Biochemist: The target is the hydrogenase maturation factor HypC: MCLAIPGRITSVSGDDPIMRLGRVDFGGIVKEINLAYVPEARVGDYVLAHVGFALTVIDEAEALRVFGHLEEIARIGAAEAAQ

The starting design is a 94-residue minibinder: SEEAKRRRRERAFKRALRLFNNWLGINYFSEEKTEEVLEKYDEAVDEGKSPAEIKEVLQEAFKEVVEEQGASPEDIEDALDFASHIFRELEMMQ

A model of the two together, with the target as the first chain:
Amino acid sequence: MCLAIPGRITSVSGDDPIMRLGRVDFGGIVKEINLAYVPEARVGDYVLAHVGFALTVIDEAEALRVFGHLEEIARIGAAEAAQ
Amino acid sequence: SEEAKRRRRERAFKRALRLFNNWLGINYFSEEKTEEVLEKYDEAVDEGKSPAEIKEVLQEAFKEVVEEQGASPEDIEDALDFASHIFRELEMMQ
């Protein structure tokens, strides 16, 4: 069973492709992720991550649908608190 | 050069376990447990075990660490997946 989660790469560090790390934004929560398996990934790309590793680069449209849902949930919560 | 490669593998190993802890939000792999698992890996390599045997050593060691701390079946599965990922990364460094 795979619980891979989509996120967007905001920065990349490391001068060795196997030791590359990315900071990945998972809808407002940023985590360091091992990029060894996705040497083609660049800042701005979206990845599926699991257990601290990025497993594959994914479609921006698919990632944006997930991010859109998270923003809607936050907006609903803020509106409810204001009432 | 061989010493530099060993230190690089140790850094990758420790970093990966830190990222695993952060991913789950549970500190399964303390510094002490990390060193214990690293020692098992290094011993298996020094003894000349095959790649398949070394992978099994890692998987069993990771499983034991999380099981003794009451991990759910899902966390055990994650630990086994993670051990496979670390093993593959370490093999890429050889």

How does it sit?

Structural biologist: It uses helices 1 and 4. On helix 1, Trp23 nestles among largely hydrophobic target residues, while Arg8 and Arg18 pair with target Asp16 and Glu32. Helix 4 lies across target Ile18, Tyr37, Val51 and Phe53. All structures and binding effects here are computed, not measured. Each round edits the best design so far, the reference, and is compared with it.

Biochemist: Phenylalanine 82 to arginine with methionine 93 to valine: keep or toss?

Structural biologist: Toss; predicted binding worsens sharply. These helix 4 residues cover greasy surface, Phe82 on target Val51 and Phe53, Met93 on target Ile18 and Met19. The variant has no reliable placement. Burying a charge could be responsible, but the edits aren't separated.

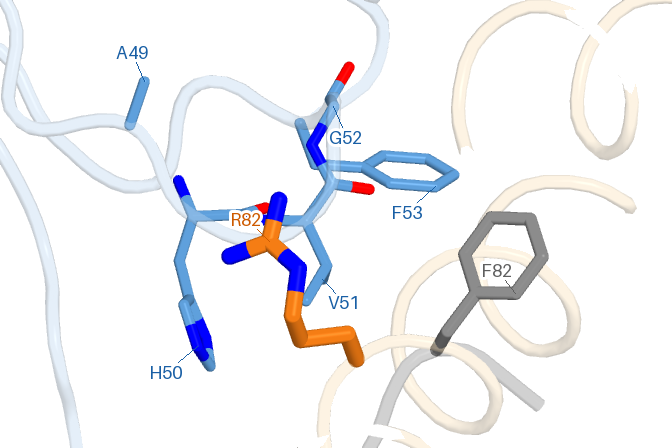
Phenylalanine 82 to arginine, overlaid on the reference pose, with the old side chain gray, the new one orange and target residues, including Val51 and Phe53, blue. The close-ups each come from a single predicted structure, whose polar contacts are dashed; some don't hold up in repeat predictions, and the text doesn't count them.

Biochemist: Does tryptophan 23 to glutamine weaken binding?

Structural biologist: Yes, severely, in the prediction. The tryptophan touches target Ile5, Phe26, Ile33 and the stretch from Ala49 to Gly52. With glutamine, no convincing complex emerges, probably because a smaller, polar amide cannot replace that broad ring.

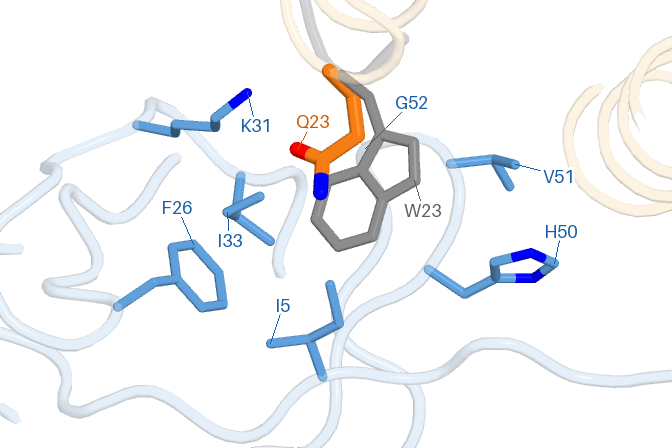
Tryptophan 23 to glutamine, overlaid on the reference pose near target Ile5, Phe26 and Ile33.

Biochemist: I only have budget for improvements. Does tryptophan 23 to valine qualify?

Structural biologist: It doesn't; predicted binding plunges, and the binder's position is again uncertain. Valine is hydrophobic but short, which suggests that this pocket needs bulk as well as greasiness.

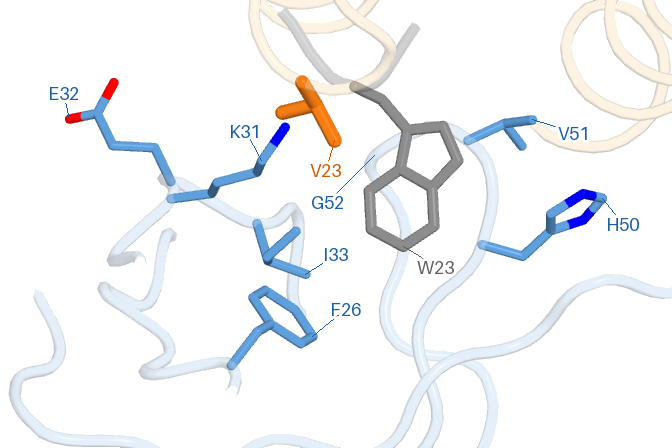
Tryptophan 23 to valine, overlaid on the reference pose near target Phe26, Ile33 and Val51.

Biochemist: Briefly: aspartate 78 to methionine plus arginine 88 to tyrosine, and binding?

Structural biologist: Greatly impaired, as modelled. On helix 4, Asp78 hydrogen-bonds to target His50 and touches Val51, while Arg88 rests against target Tyr37. Methionine cannot supply the same bond, but without a trustworthy structure or separate edits, I can't assign blame.

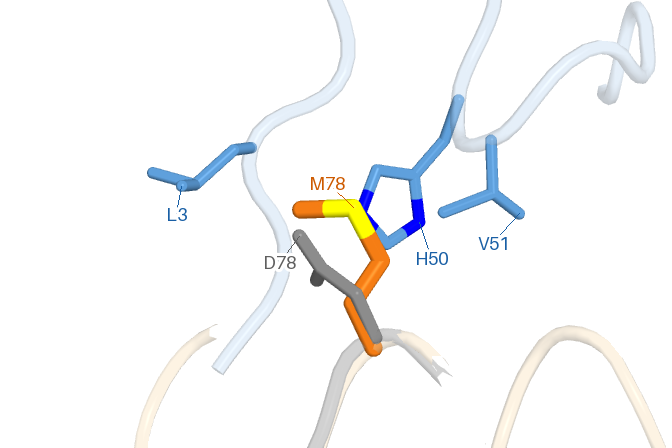
Aspartate 78 to methionine, overlaid on the reference pose near target His50 and Val51.

Biochemist: With glutamate 89 to leucine, does the binder retain less affinity than the reference?

Structural biologist: No, it is predicted to hold more, and becomes the reference. This helix 4 glutamate hydrogen-bonds to target Asn34 but lies against nonpolar Ile18, Ala36 and Phe53. Leucine keeps the Ile18 and Phe53 contacts and adds a backbone hydrogen bond to target Tyr37. Removing charge from that patch plausibly outweighs losing the Asn34 bond.

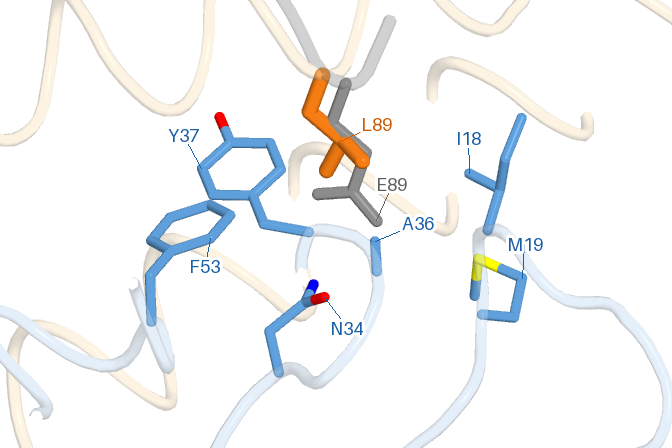
Glutamate 89 to leucine, with target Ile18, Asn34, Tyr37 and Phe53.

Biochemist: Phenylalanine 20 to tyrosine with methionine 93 to phenylalanine: keep or toss?

Structural biologist: Toss; computed binding worsens. Position 20, on helix 1, still meets target Val51, and position 93 still meets target Ile18. However, binder Arg8 and Leu89 both lose Ile18. The new ring at 93 may crowd them out, though the tyrosine could also contribute.

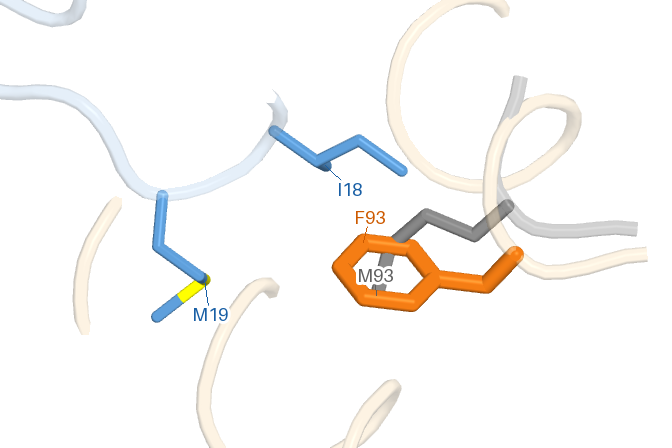
Methionine 93 to phenylalanine, with target Ile18 and Met19.

Biochemist: Does leucine 89 to lysine weaken binding?

Structural biologist: Yes, the predicted loss is large, with no dependable docking. Lysine brings charge back to where leucine touches target Ile18 and Phe53. Leucine outdoes both glutamate and lysine, so this patch seems to disfavor either sign.

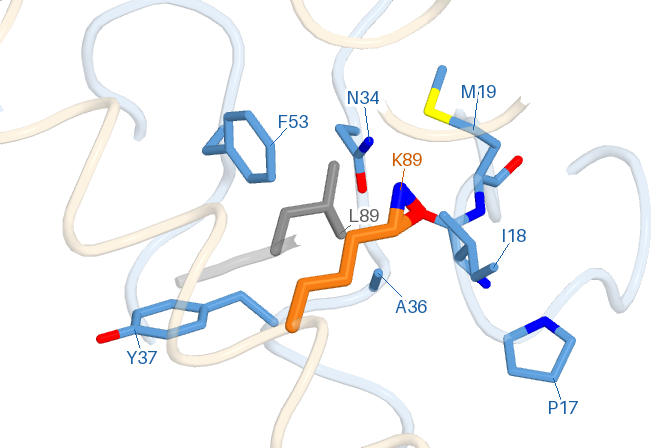
Leucine 89 to lysine, with target Ile18, Tyr37 and Phe53.

Biochemist: Does alanine 12 to isoleucine with tryptophan 23 to tyrosine earn a place in my budget?

Structural biologist: It doesn't; expected binding drops steeply, and the pose is unresolved. Ala12, on helix 1, only grazes target Met19. Isoleucine might crowd that spot, and tyrosine might underfill the tryptophan's pocket. The latter fits the earlier rounds, but isn't isolated here.

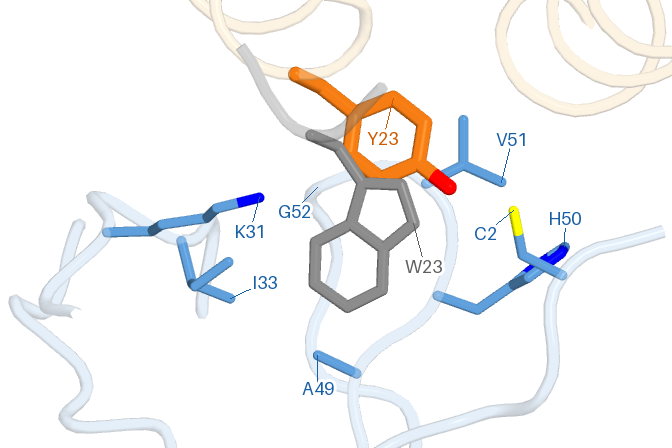
Tryptophan 23 to tyrosine, with target Ile33, His50 and Val51.

Biochemist: Briefly: leucine 19 to serine and binding?

Structural biologist: Impairs it, by prediction. From helix 1, leucine lies along the target strand at Glu32, Ile33 and Asn34. Serine touches only target Gly52, and binder Asp78 and Leu89 lose hydrogen bonds. A small polar group probably leaves that strand poorly covered.

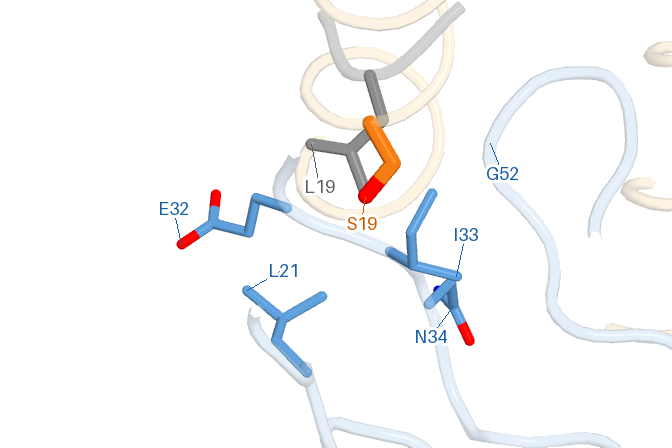
Leucine 19 to serine, with target Glu32, Ile33, Asn34 and Gly52.

Biochemist: Does leucine 89 to valine leave less affinity than the reference has?

Structural biologist: Yes, less is predicted. Valine keeps target Phe53 but loses Ile18 and the backbone bond to Tyr37. Leucine's extra reach apparently lets it span the patch.

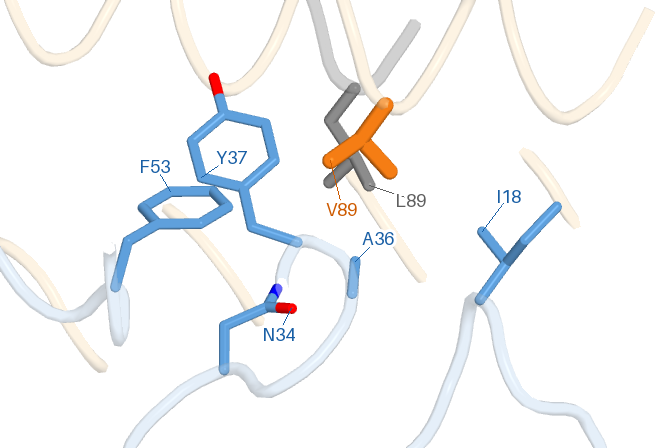
Leucine 89 to valine, with target Ile18, Tyr37 and Phe53.

Biochemist: Arginine 15 to glutamine: keep or toss?

Structural biologist: Keep; modelled binding improves, and it joins Leu89 in the reference. On helix 1, glutamine preserves arginine's hydrogen bond to the target Met19 backbone and its contacts with Met19 and Leu21. It also bonds to target Asn34. Amides can both donate and accept hydrogen bonds, so that pairing may explain the gain.

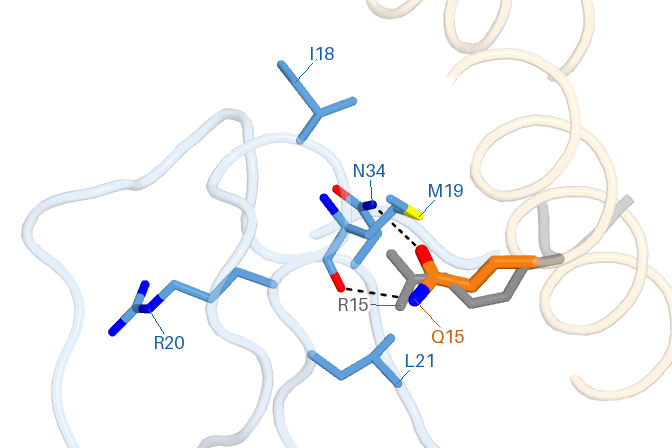
Arginine 15 to glutamine, with target Met19, Leu21 and Asn34.

Biochemist: Does phenylalanine 82 to leucine with phenylalanine 87 to alanine weaken binding?

Structural biologist: No, the pair is predicted to strengthen it, and both enter the reference. Leu82 merely brushes target Val51 and Phe53, where phenylalanine sits snugly. Position 87, also on helix 4, has no lasting target contact either way. Binder Ala16 gains contact with target Phe53, but the contacts don't clearly explain the improvement or credit either edit.

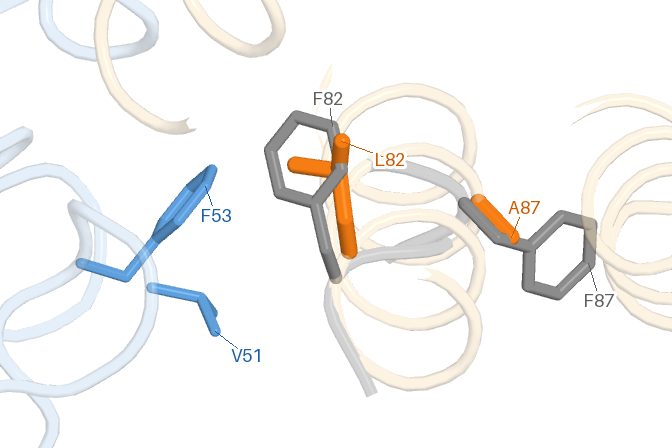
Phenylalanine 82 to leucine and phenylalanine 87 to alanine, with target Val51 and Phe53.

Biochemist: On my improvements-only budget, does arginine 8 to tyrosine qualify?

Structural biologist: It doesn't; predicted binding is about flat, so Arg8 stays. This helix 1 residue trades its salt bridge with target Asp16 for a hydrogen bond and wider contact across Asp16, Ile18 and Met19. The exchange seems roughly even.

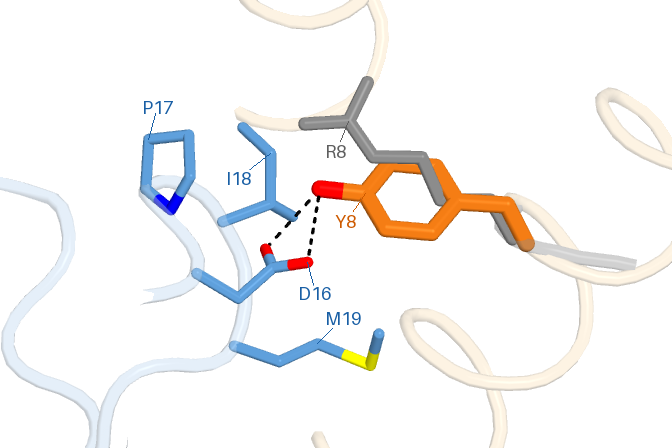
Arginine 8 to tyrosine, with target Asp16, Ile18 and Met19.

Biochemist: Briefly: arginine 11 to leucine plus phenylalanine 20 to tryptophan?

Structural biologist: They badly impair computed binding. Both helix 1 positions keep their partners, target Met19 and Val51 respectively. Elsewhere some contacts form, but binder Gln15 loses its bond to target Asn34, and binder Trp23 loses target His50. A bulkier ring might shift the helix, though either edit could be responsible.

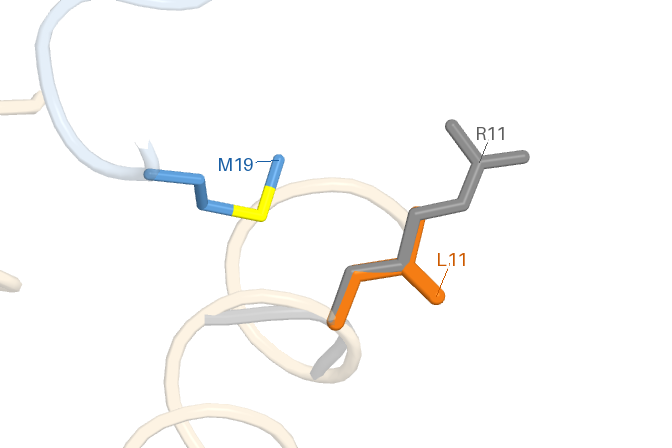
Arginine 11 to leucine, with target Met19.

Biochemist: Does the arginine 88 to lysine variant retain less affinity?

Structural biologist: No, about the same is expected, and the reference stands. Both residues lean on target Tyr37, where either long, positive side chain seems to serve.

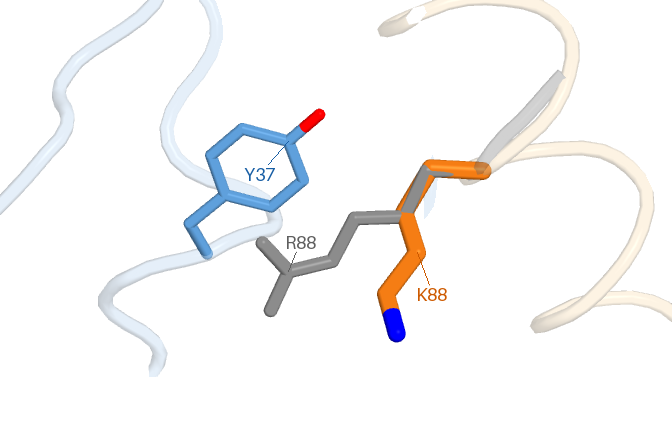
Arginine 88 to lysine, with target Tyr37.

Biochemist: Arginine 8 to asparagine: keep or toss?

Structural biologist: Toss; predicted binding worsens. The salt bridge to target Asp16 and the contact with Ile18 disappear, and binder Met92 loses target Ala36 and Tyr37. Unlike tyrosine, asparagine appears too short to reach the Asp16 loop.

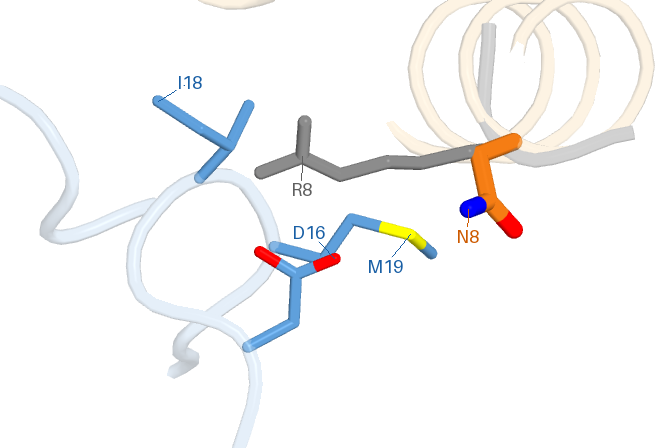
Arginine 8 to asparagine, with target Asp16, Ile18 and Met19.

Biochemist: Does glutamate 91 to valine weaken binding?

Structural biologist: No, modelled binding looks essentially unaffected, so glutamate stays. Neither residue at this helix 4 position consistently touches the target, which probably explains the tolerance.

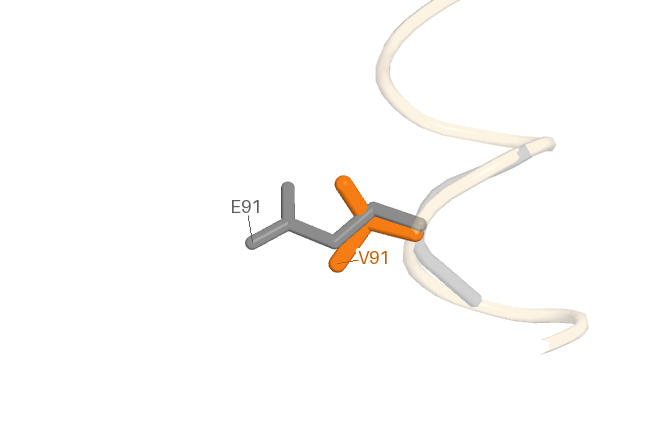
Glutamate 91 to valine, with no target residue close enough to draw.

Biochemist: Does arginine 8 to alanine with alanine 16 to leucine qualify for my budget?

Structural biologist: It doesn't; predicted binding goes down. Leu16, on helix 1, adds target Asn34 to its Phe53 contact, but Ala8 gives up target Asp16 and Ile18 and only skims Met19. That resembles the asparagine round, although Leu16's own effect remains unknown.

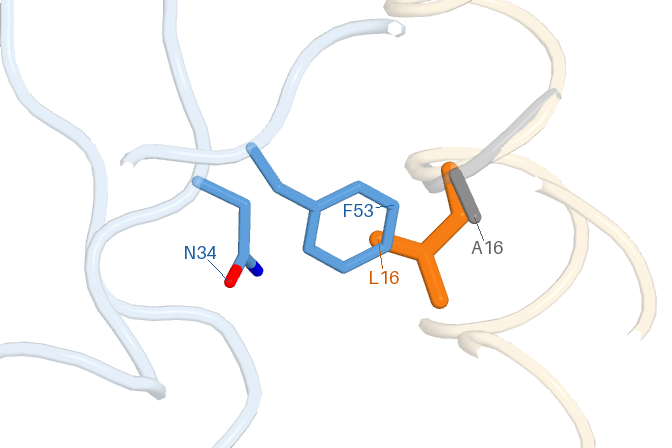
Alanine 16 to leucine, with target Asn34 and Phe53.

Biochemist: Which design ranks best overall?

Structural biologist: The one combining glutamate 89 to leucine, arginine 15 to glutamine, phenylalanine 82 to leucine and phenylalanine 87 to alanine. It has a confidently modelled interface and is predicted to bind far better than the start: SEEAKRRRRERAFKQALRLFNNWLGINYFSEEKTEEVLEKYDEAVDEGKSPAEIKEVLQEAFKEVVEEQGASPEDIEDALDLASHIARLLEMMQ

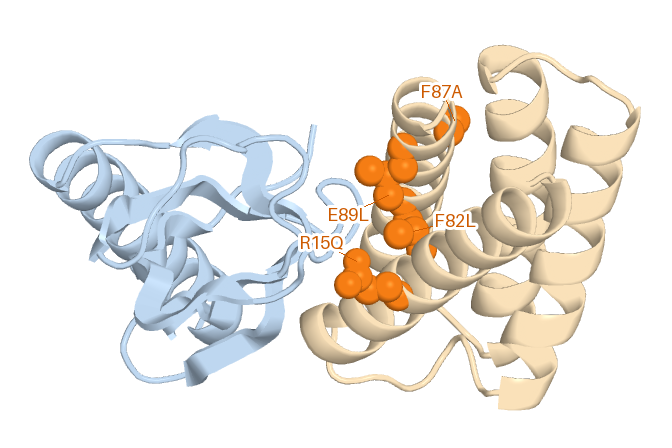
The whole final complex, with the target pale blue, the binder pale orange and side chains that differ from the start as orange spheres.

Biochemist: So what does this target want from a binder?

Structural biologist: On helix 1, the predictions favor tryptophan at 23 in the pocket around target Ile5, Phe26 and Ile33, leucine at 19 against the neighboring strand, and glutamine at 15 linking target Met19 and Asn34. Position 8 does best with a side chain that reaches and bonds to target Asp16, such as arginine or tyrosine.

On helix 4, they favor leucine at 89 spanning target Ile18 and Phe53, arginine or lysine at 88 beside target Tyr37, and Leu82 with Ala87 as a pair. They argue against charge or a shorter side chain at 89, and against small replacements at 8, 19 and 23. Enlarging Phe20, replacing Asp78 or Met93, and putting charge at 82 also look risky, though that evidence comes only from combined edits.